The target is a Zn-ribbon domain-containing OB-fold protein from Pseudonocardiaceae.

Target sequence: MTIETRAGVQEEFGLGDWIHAPLEDLDPDQMLFWDGLKEHVFTLCHCTVCDAWYWPQTLCPNHGAIPEVGQMEWVPSSGRGTIFARVIVHQVTDPAFAGEVPYGLIVVELEEGPLFVCRMITKGDPYDAAIGDPVEVVYCDSDRAGHTLPLFAPVGEWTR

Starting minibinder sequence: SPPGTLPAEQVKIMLVAAVLADDEDAGESIKRILMRNGGAKTVSELVRAVRIATHSPILKEVVKNLIKEYGKIDPSAAREIERRLADVLN

A model of the two together, with the target as the first chain:
Amino acid sequence: MTIETRAGVQEEFGLGDWIHAPLEDLDPDQMLFWDGLKEHVFTLCHCTVCDAWYWPQTLCPNHGAIPEVGQMEWVPSSGRGTIFARVIVHQVTDPAFAGEVPYGLIVVELEEGPLFVCRMITKGDPYDAAIGDPVEVVYCDSDRAGHTLPLFAPVGEWTR
Amino acid sequence: SPPGTLPAEQVKIMLVAAVLADDEDAGESIKRILMRNGGAKTVSELVRAVRIATHSPILKEVVKNLIKEYGKIDPSAAREIERRLADVLN
Repeated sequence: MTIETRAGVQEEFGLGDWIHAPLEDLDPDQMLFWDGLKEHVFTLCHCTVCDAWYWPQTLCPNHGAIPEVGQMEWVPSSGRGTIFARVIVHQVTDPAFAGEVPYGLIVVELEEGPLFVCRMITKGDPYDAAIGDPVEVVYCDSDRAGHTLPLFAPVGEWTR
Repeated sequence: SPPGTLPAEQVKIMLVAAVLADDEDAGESIKRILMRNGGAKTVSELVRAVRIATHSPILKEVVKNLIKEYGKIDPSAAREIERRLADVLN
């Protein structure tokens, strides 16, 4: 079966070409996070001793500065959460986003506990997505740039 | 799992965006970030964001109201914010 009838994330959500811009100054301690995104896996750093989840830190605050072998690792997470904070951006401060205002910038409280700042993507009015609403990760691939961006949408906006 | 906090760089991003948006949801977002992150780093990022973005009388009033509302929850943090922004808010 050829599954080629679905438009990509860029087209479905009307995103500009900023998604293809090279990522610069990435923290080498987070390379596994970015590698996981290419496989459409949203990973978090997990302490196996405390059963606690972190992002983007790779050290458990409860066990000192040097983790034990197998104590801290990037592991798959749900990629789901709720809107903890929401700002609707109306002002064009970067021309790359001129055609996209108004858009949402959100803090997601992930089911596992960490907070994650991301662009919210919606097909409708971003004001319809309120603090407390459920959101899920949408993987925005760029073959051109060789990366995948983790964007978040209200549950149901993107059928995987 | 304990509630997460935002890295300082991301606090700055959200606070600057919220100050510029100047609406009721933006005010609520600033409050939620301050309550969750707390502490001197979060206060410093709020101060920095307001200094970068504050050139409007309307924005100054939004920030004054935020300080007043946050003072009901964390009086010492609100006093620190007000002290460090006194020259901008007057």

All structures and binding effects described here are model predictions, and experiments might show something different.

## Variant 1: T5M/Q10L

T5M/Q10L was computed to be strongly unfavorable, and the model could not place the binder with confidence. In the parent sequence, the loop residue Thr5 only grazed target Leu115, whereas Gln10 in helix 1 lay against target Trp55 and Val117. Losing the glutamine's polar amide may have mattered, although the swaps were not tested separately.

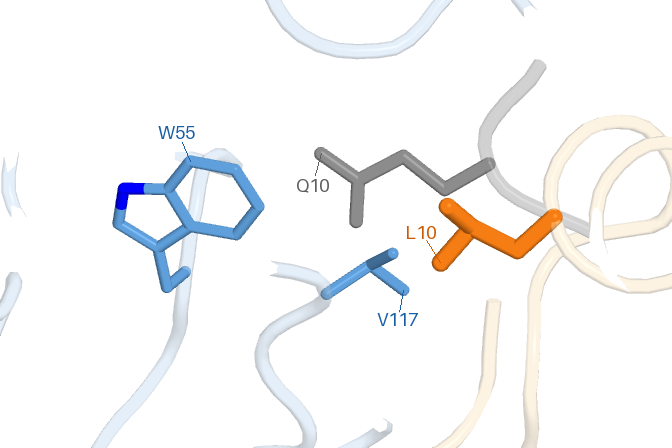
Q10L beside target Trp55 and Val117, with the old side chain gray, the new one orange and target residues blue. Dashes in these pictures mark polar contacts in a single prediction; the discussion ignores those that don't recur across predictions.

## Variant 2: A26S/A49I

A26S/A49I was superior by the score and became the parent sequence. In helix 2, Ala26 had brushed target Arg86, and the serine brushed target Val87 instead. Position 49, in helix 3, made no lasting contact with the target as either alanine or isoleucine. These contacts did not explain the gain.

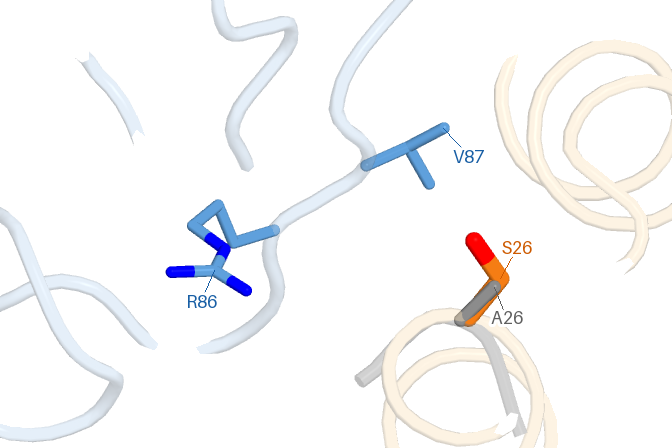
A26S near target Arg86 and Val87.

## Variant 3: S1R/Q10V/R32V

With S1R/Q10V/R32V, the design was far inferior by the score and had no reliable binding mode. The binder's Ser1 had scarcely reached target Asp51, but Gln10 had packed against the target, and Arg32 in helix 2 had rested on target Phe84 and Ile131 while hydrogen bonding to the Phe84 backbone. Valine is short and has no side-chain donor, so it probably replaced neither long polar residue well.

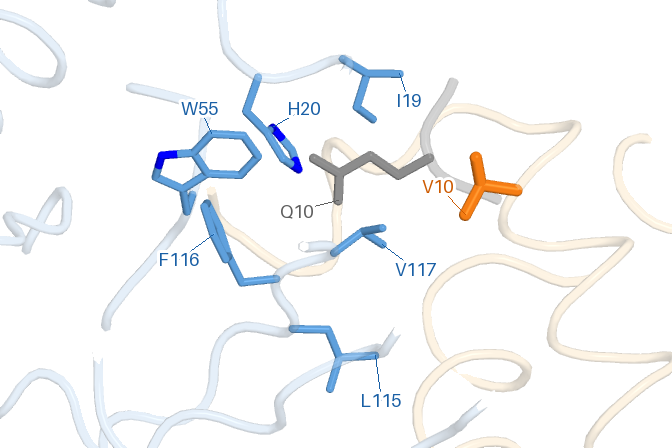
Q10V, laid onto the parent's pose, near target Trp55, Leu115, Phe116 and Val117.

## Variant 4: G4S/A18N/R32H

G4S/A18N/R32H was computed to be highly unfavorable, leaving the binder's position uncertain. Gly4 had skimmed target Gly113, Pro114 and Leu115, and Ala18 had been in marginal contact with target Val87. Arg32 had the most to lose, and histidine may have been too short to keep its hydrogen bond. Replacing the glycine could also have restricted the binder's N-terminal loop.

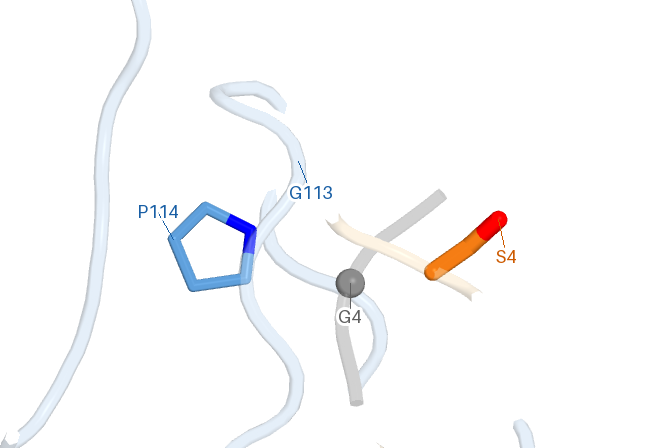
G4S beside target Gly113 and Pro114.

## Variant 5: I13M/A21R

The helix 1 swaps I13M/A21R proved markedly inferior by the score. Ile13 had lightly touched target Ile19 and Leu105, while the methionine packed against Leu105 and Val117. Arg21 reached target His90, where alanine had only grazed Val87 and Ile88. Meanwhile the binder's Met14 lost its contact with target Val117, which suggested that the longer side chains had disturbed existing packing.

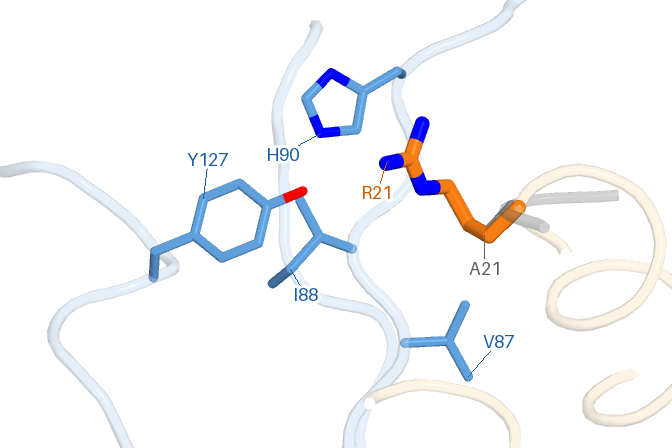
A21R among target Val87, Ile88, His90 and Tyr127.

## Variant 6: Q10N/S26N

Q10N/S26N was computed to be unfavorable. Asn10, one methylene shorter than glutamine, kept target Val117 but lost Trp55. Asn26 did more than the serine had, packing against target Val87 and hydrogen bonding to the Ile88 backbone. The binder's Ala18 also gained packing with target Val87, and its Asp23 hydrogen bonded to target His90. The lost reach at position 10 may have outweighed these additions.

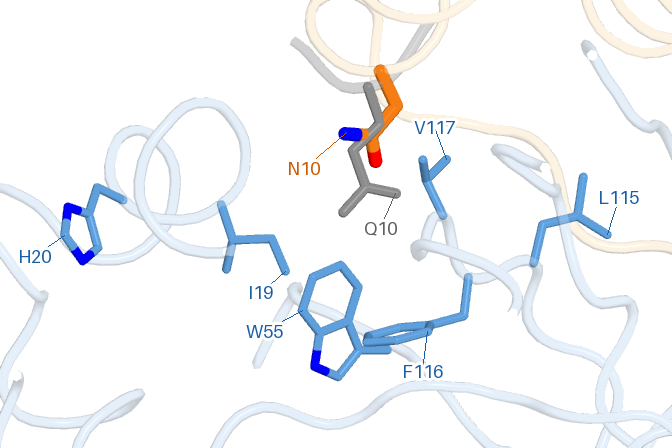
Q10N near target Trp55, Leu115, Phe116 and Val117.

## Variant 7: T5F/L6V/S29Q

A large unfavorable change was computed for T5F/L6V/S29Q, and no dependable complex emerged. Thr5 had been peripheral, but Leu6 had covered a hydrophobic patch formed by target Val107, Leu115 and Val117. Ser29, in helix 2, had sat against target Ala85 and hydrogen bonded to the Arg86 backbone. Valine may have underfilled the first site, and glutamine may have crowded the second.

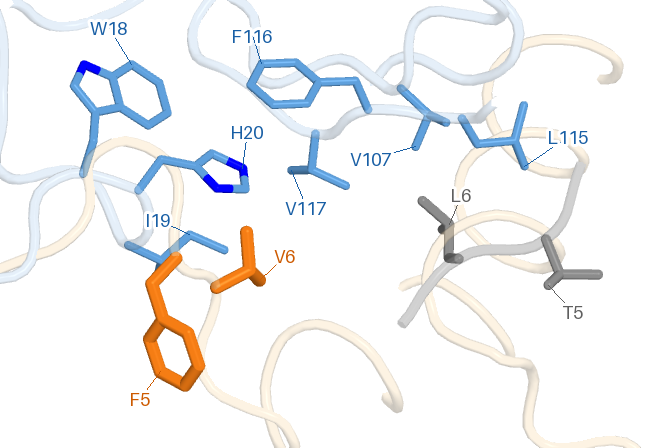
L6V and T5F, laid onto the parent's pose, near target Val107, Leu115 and Val117.

## Variant 8: M14I/E45I/R79A

M14I/E45I/R79A was computed to be favorable, and all three swaps were carried forward. Like the methionine, Ile14 packed against target Leu105, Val107 and Val117, but it exchanged Ile106 for Val87. A branched hydrocarbon plausibly suited these nonpolar strand residues. Ile45 just reached target Phe13, where glutamate had made no regular contact, and position 79 in helix 5 stayed off the interface.

Other residues of the binder's helix 3 also engaged a target helix: Arg48 and Ile49 met Phe13, and Ile52 met Glu12. This broader interface may have produced the gain, though no single swap could be credited.

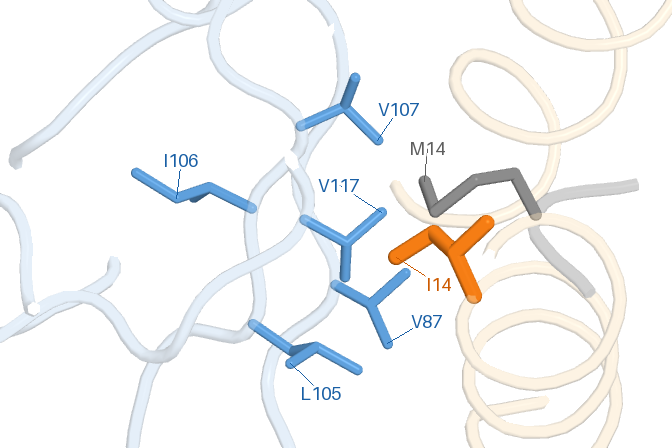
M14I against target Val87, Leu105, Ile106, Val107 and Val117.

## Variant 9: L6D/I14L

L6D/I14L was far inferior by the score to the new parent sequence, and its placement was unresolved. Both original residues had packed against target Val107 and Val117. Aspartate would bring a charge to this hydrophobic surface, where shedding its water is costly. That seemed the likelier cause, but the different branching of Leu14 could have contributed.

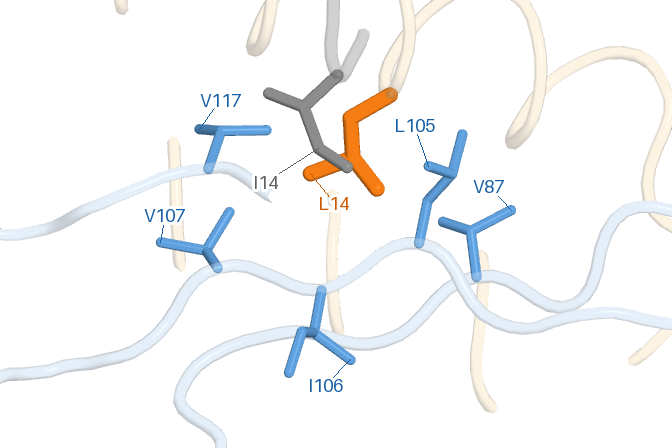
I14L near target Val87, Leu105, Ile106, Val107 and Val117.

## Variant 10: S26W/R48L/H55Q

S26W/R48L/H55Q was computed to be very unfavorable, with no trustworthy docking geometry. Arg48 had packed against target Glu12 and Phe13 and formed a salt bridge with Glu12, which leucine cannot do. Ser26 had grazed target Arg86 and Val87, and tryptophan may have been too bulky there. The binder's His55 had made only glancing contact with the target's N-terminal residues.

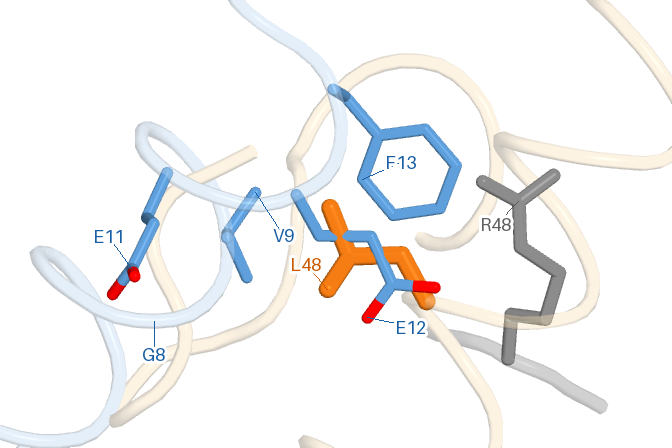
R48L, laid onto the parent's pose, near target Val9, Glu12 and Phe13.

## Variant 11: L6Q/Q10L

By the score, L6Q/Q10L was greatly inferior. Gln6 packed against target Leu115 and hydrogen bonded to its backbone, but gave up Val107 and Val117. Leu10 lay against target Trp55 and Pro56, losing the packing and the backbone hydrogen bond that Gln10 now made with Val117. The binder's Gly4 and Pro7 lost contacts too, although its Arg36 gained target Leu115. The site apparently preferred the original arrangement, with a hydrocarbon at 6 and an amide at 10.

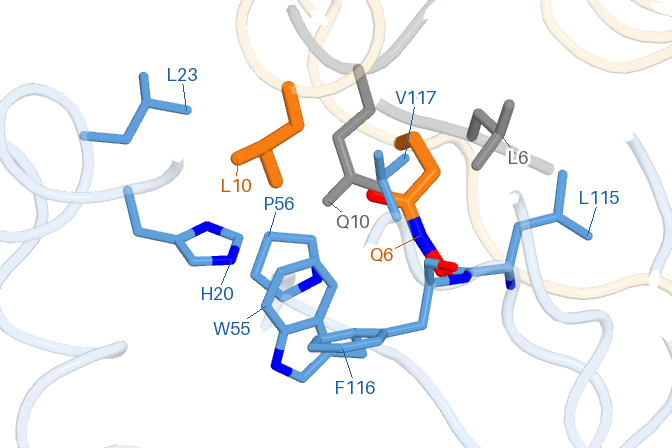
L6Q and Q10L near target Trp55, Pro56, Leu115 and Val117.

## Variant 12: A40P/I49S

A40P/I49S was about level with the parent sequence by the score and was not kept. Position 40, in helix 3, stayed clear of the target with either residue. Ser49 lost the isoleucine's packing against target Phe13, while the binder's Pro7 and Ile13 lost target Trp55 and Trp18, respectively. These contacts appeared dispensable, unless the proline compensated for them.

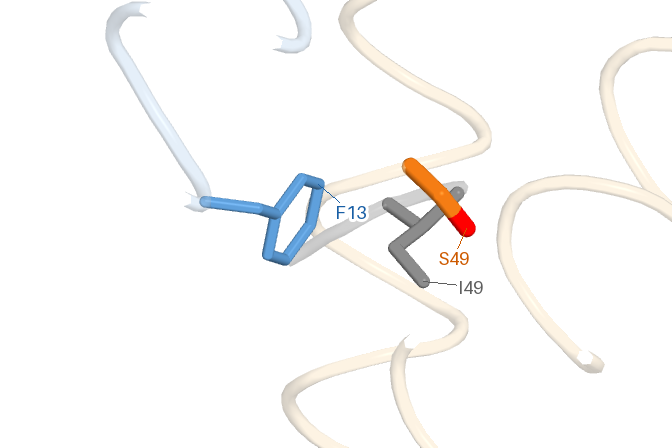
I49S beside target Phe13.

## Variant 13: R32Q/I33L/I49R

R32Q/I33L/I49R was computed to be sharply unfavorable. Gln32 still lay against target Phe84 but lost the backbone hydrogen bond and Ile131. Leu33 kept target Ala85 and added Phe84, whereas Arg49 lost Phe13. The salt bridge from binder Arg48 to target Glu12 also disappeared, as did the packing of Ile14 and Val16 against target Val87 and Val9, respectively. Since the Phe13 contact at position 49 had seemed dispensable, the loss of Arg32 was a likelier cause, though the new charge beside Arg48 may also have hurt.

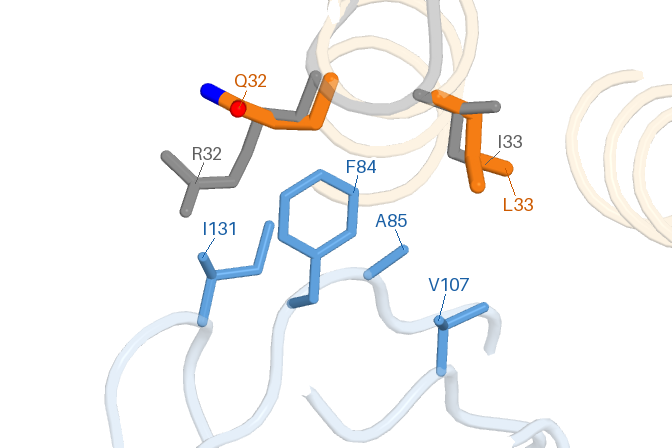
I33L and R32Q near target Phe84, Ala85, Val107 and Ile131.

## Variant 14: R32W/I52Q/A53S

R32W/I52Q/A53S came out much inferior by the score, and the model settled on no convincing complex. Tryptophan offered ample surface at position 32, but probably could not reproduce the arginine's flexible reach to the target backbone. Glutamine put a polar group where Ile52 had fitted against target Gly8, Val9 and Glu12. The binder's Ala53 had only brushed target Thr5.

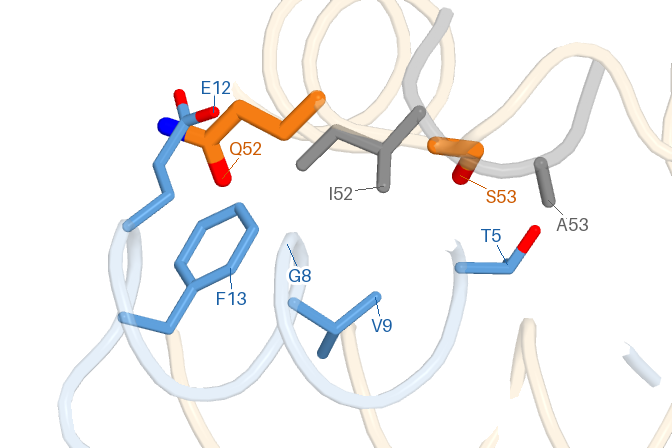
I52Q and A53S, laid onto the parent's pose, near target Thr5, Gly8, Val9 and Glu12.

## Variant 15: D22Q/S29G/I52T

The computed effect of D22Q/S29G/I52T was strongly unfavorable, and the binder's orientation was uncertain. The loop residue Asp22 had scarcely touched target Met1. Glycine removed the Ser29 hydroxyl next to the target's Arg86 backbone and may have loosened helix 2. Threonine, smaller and more polar than Ile52, probably covered target Gly8 and Val9 less well.

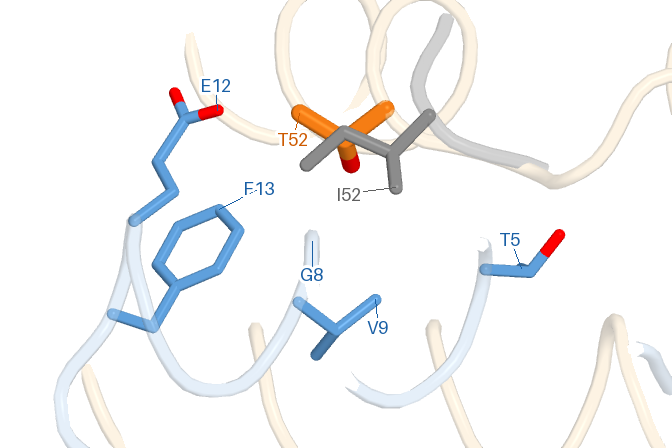
I52T, laid onto the parent's pose, near target Gly8, Val9, Glu12 and Phe13.

## Variant 16: K41E/L66V

K41E/L66V was superior by the score and replaced the parent sequence. Neither position 41 in helix 3 nor position 66 in helix 4 held a persistent target contact before or after. Elsewhere, the binder's Asp22 gained a hydrogen bond to the target's Met1 backbone, Ile45 settled against target Phe13, and Ile13 lost target Trp18. Any benefit was presumably indirect, perhaps through a small shift of the binder's helices.

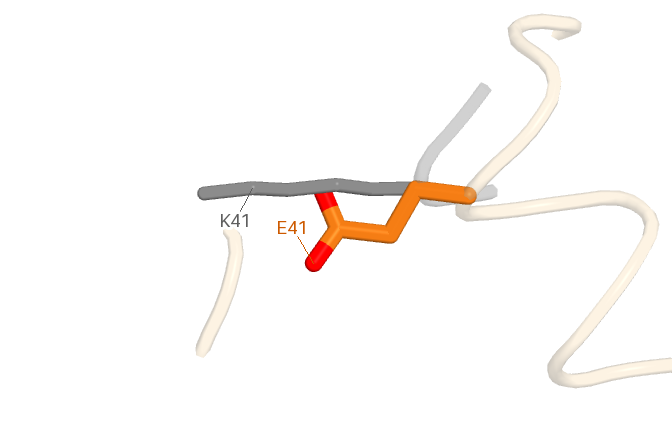
K41E, with no target residue close enough to be drawn.

## Variant 17: E9M/Q10K

E9M/Q10K was computed to be unfavorable and was set aside. Position 9 remained out of steady contact with the target. Lys10 retained packing against target Trp55 and Val117 but lost the hydrogen bond to the Val117 backbone. The binder's Ala17 gained target Val87, while Lys12 and Val16 lost target Phe13 and Val16 also lost Val9. Length alone apparently could not stand in for the glutamine's amide.

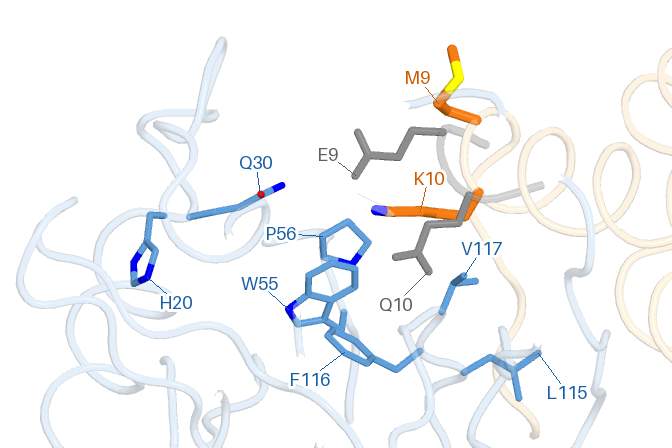
Q10K and E9M near target Trp55, Pro56, Leu115 and Val117.

## The resulting design

The best design was variant 16, which carried M14I/A26S/K41E/E45I/A49I/L66V/R79A. It was far superior to the starting sequence by the score, and its interface was predicted with confidence.

Final sequence: SPPGTLPAEQVKIILVAAVLADDEDSGESIKRILMRNGGAETVSILVRIVRIATHSPILKEVVKNVIKEYGKIDPSAAAEIERRLADVLN

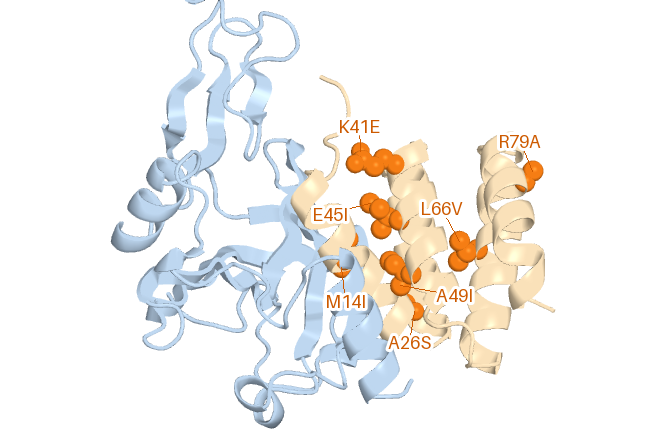
The whole final complex, with the target pale blue, the binder pale orange and side chains that differ from the start as orange spheres.

## What the target wants

Because swaps always came in groups, preferences at single positions remain inferences. The predictions favored hydrophobic side chains over target Leu105, Val107, Leu115 and Val117, supplied by binder Leu6 and Ile14. Beside them, Gln10 combined the reach to pack against target Trp55 with an amide that could bond to the Val117 backbone.

Along the target's Phe84 to Arg86 strand, the predictions favored polar partners for the backbone: a small serine at binder position 29 and a long arginine at 32. Binder Asp25 and Arg36 added salt bridges to target Arg86 and Glu109, though neither was varied.

On the target's N-terminal helix, nonpolar binder residues at 16, 20, 45, 49 and 52 covered Val9 and Phe13, with Arg48 pairing with target Glu12. Of these, position 49 tolerated serine.

The predictions argued against smaller or polar residues at binder positions 6 and 52, and against replacing Gln10, Ser29, Arg32 or Arg48. Longer side chains at 13 and 21 also fared poorly together, and new contacts generally did not compensate for disturbing established ones.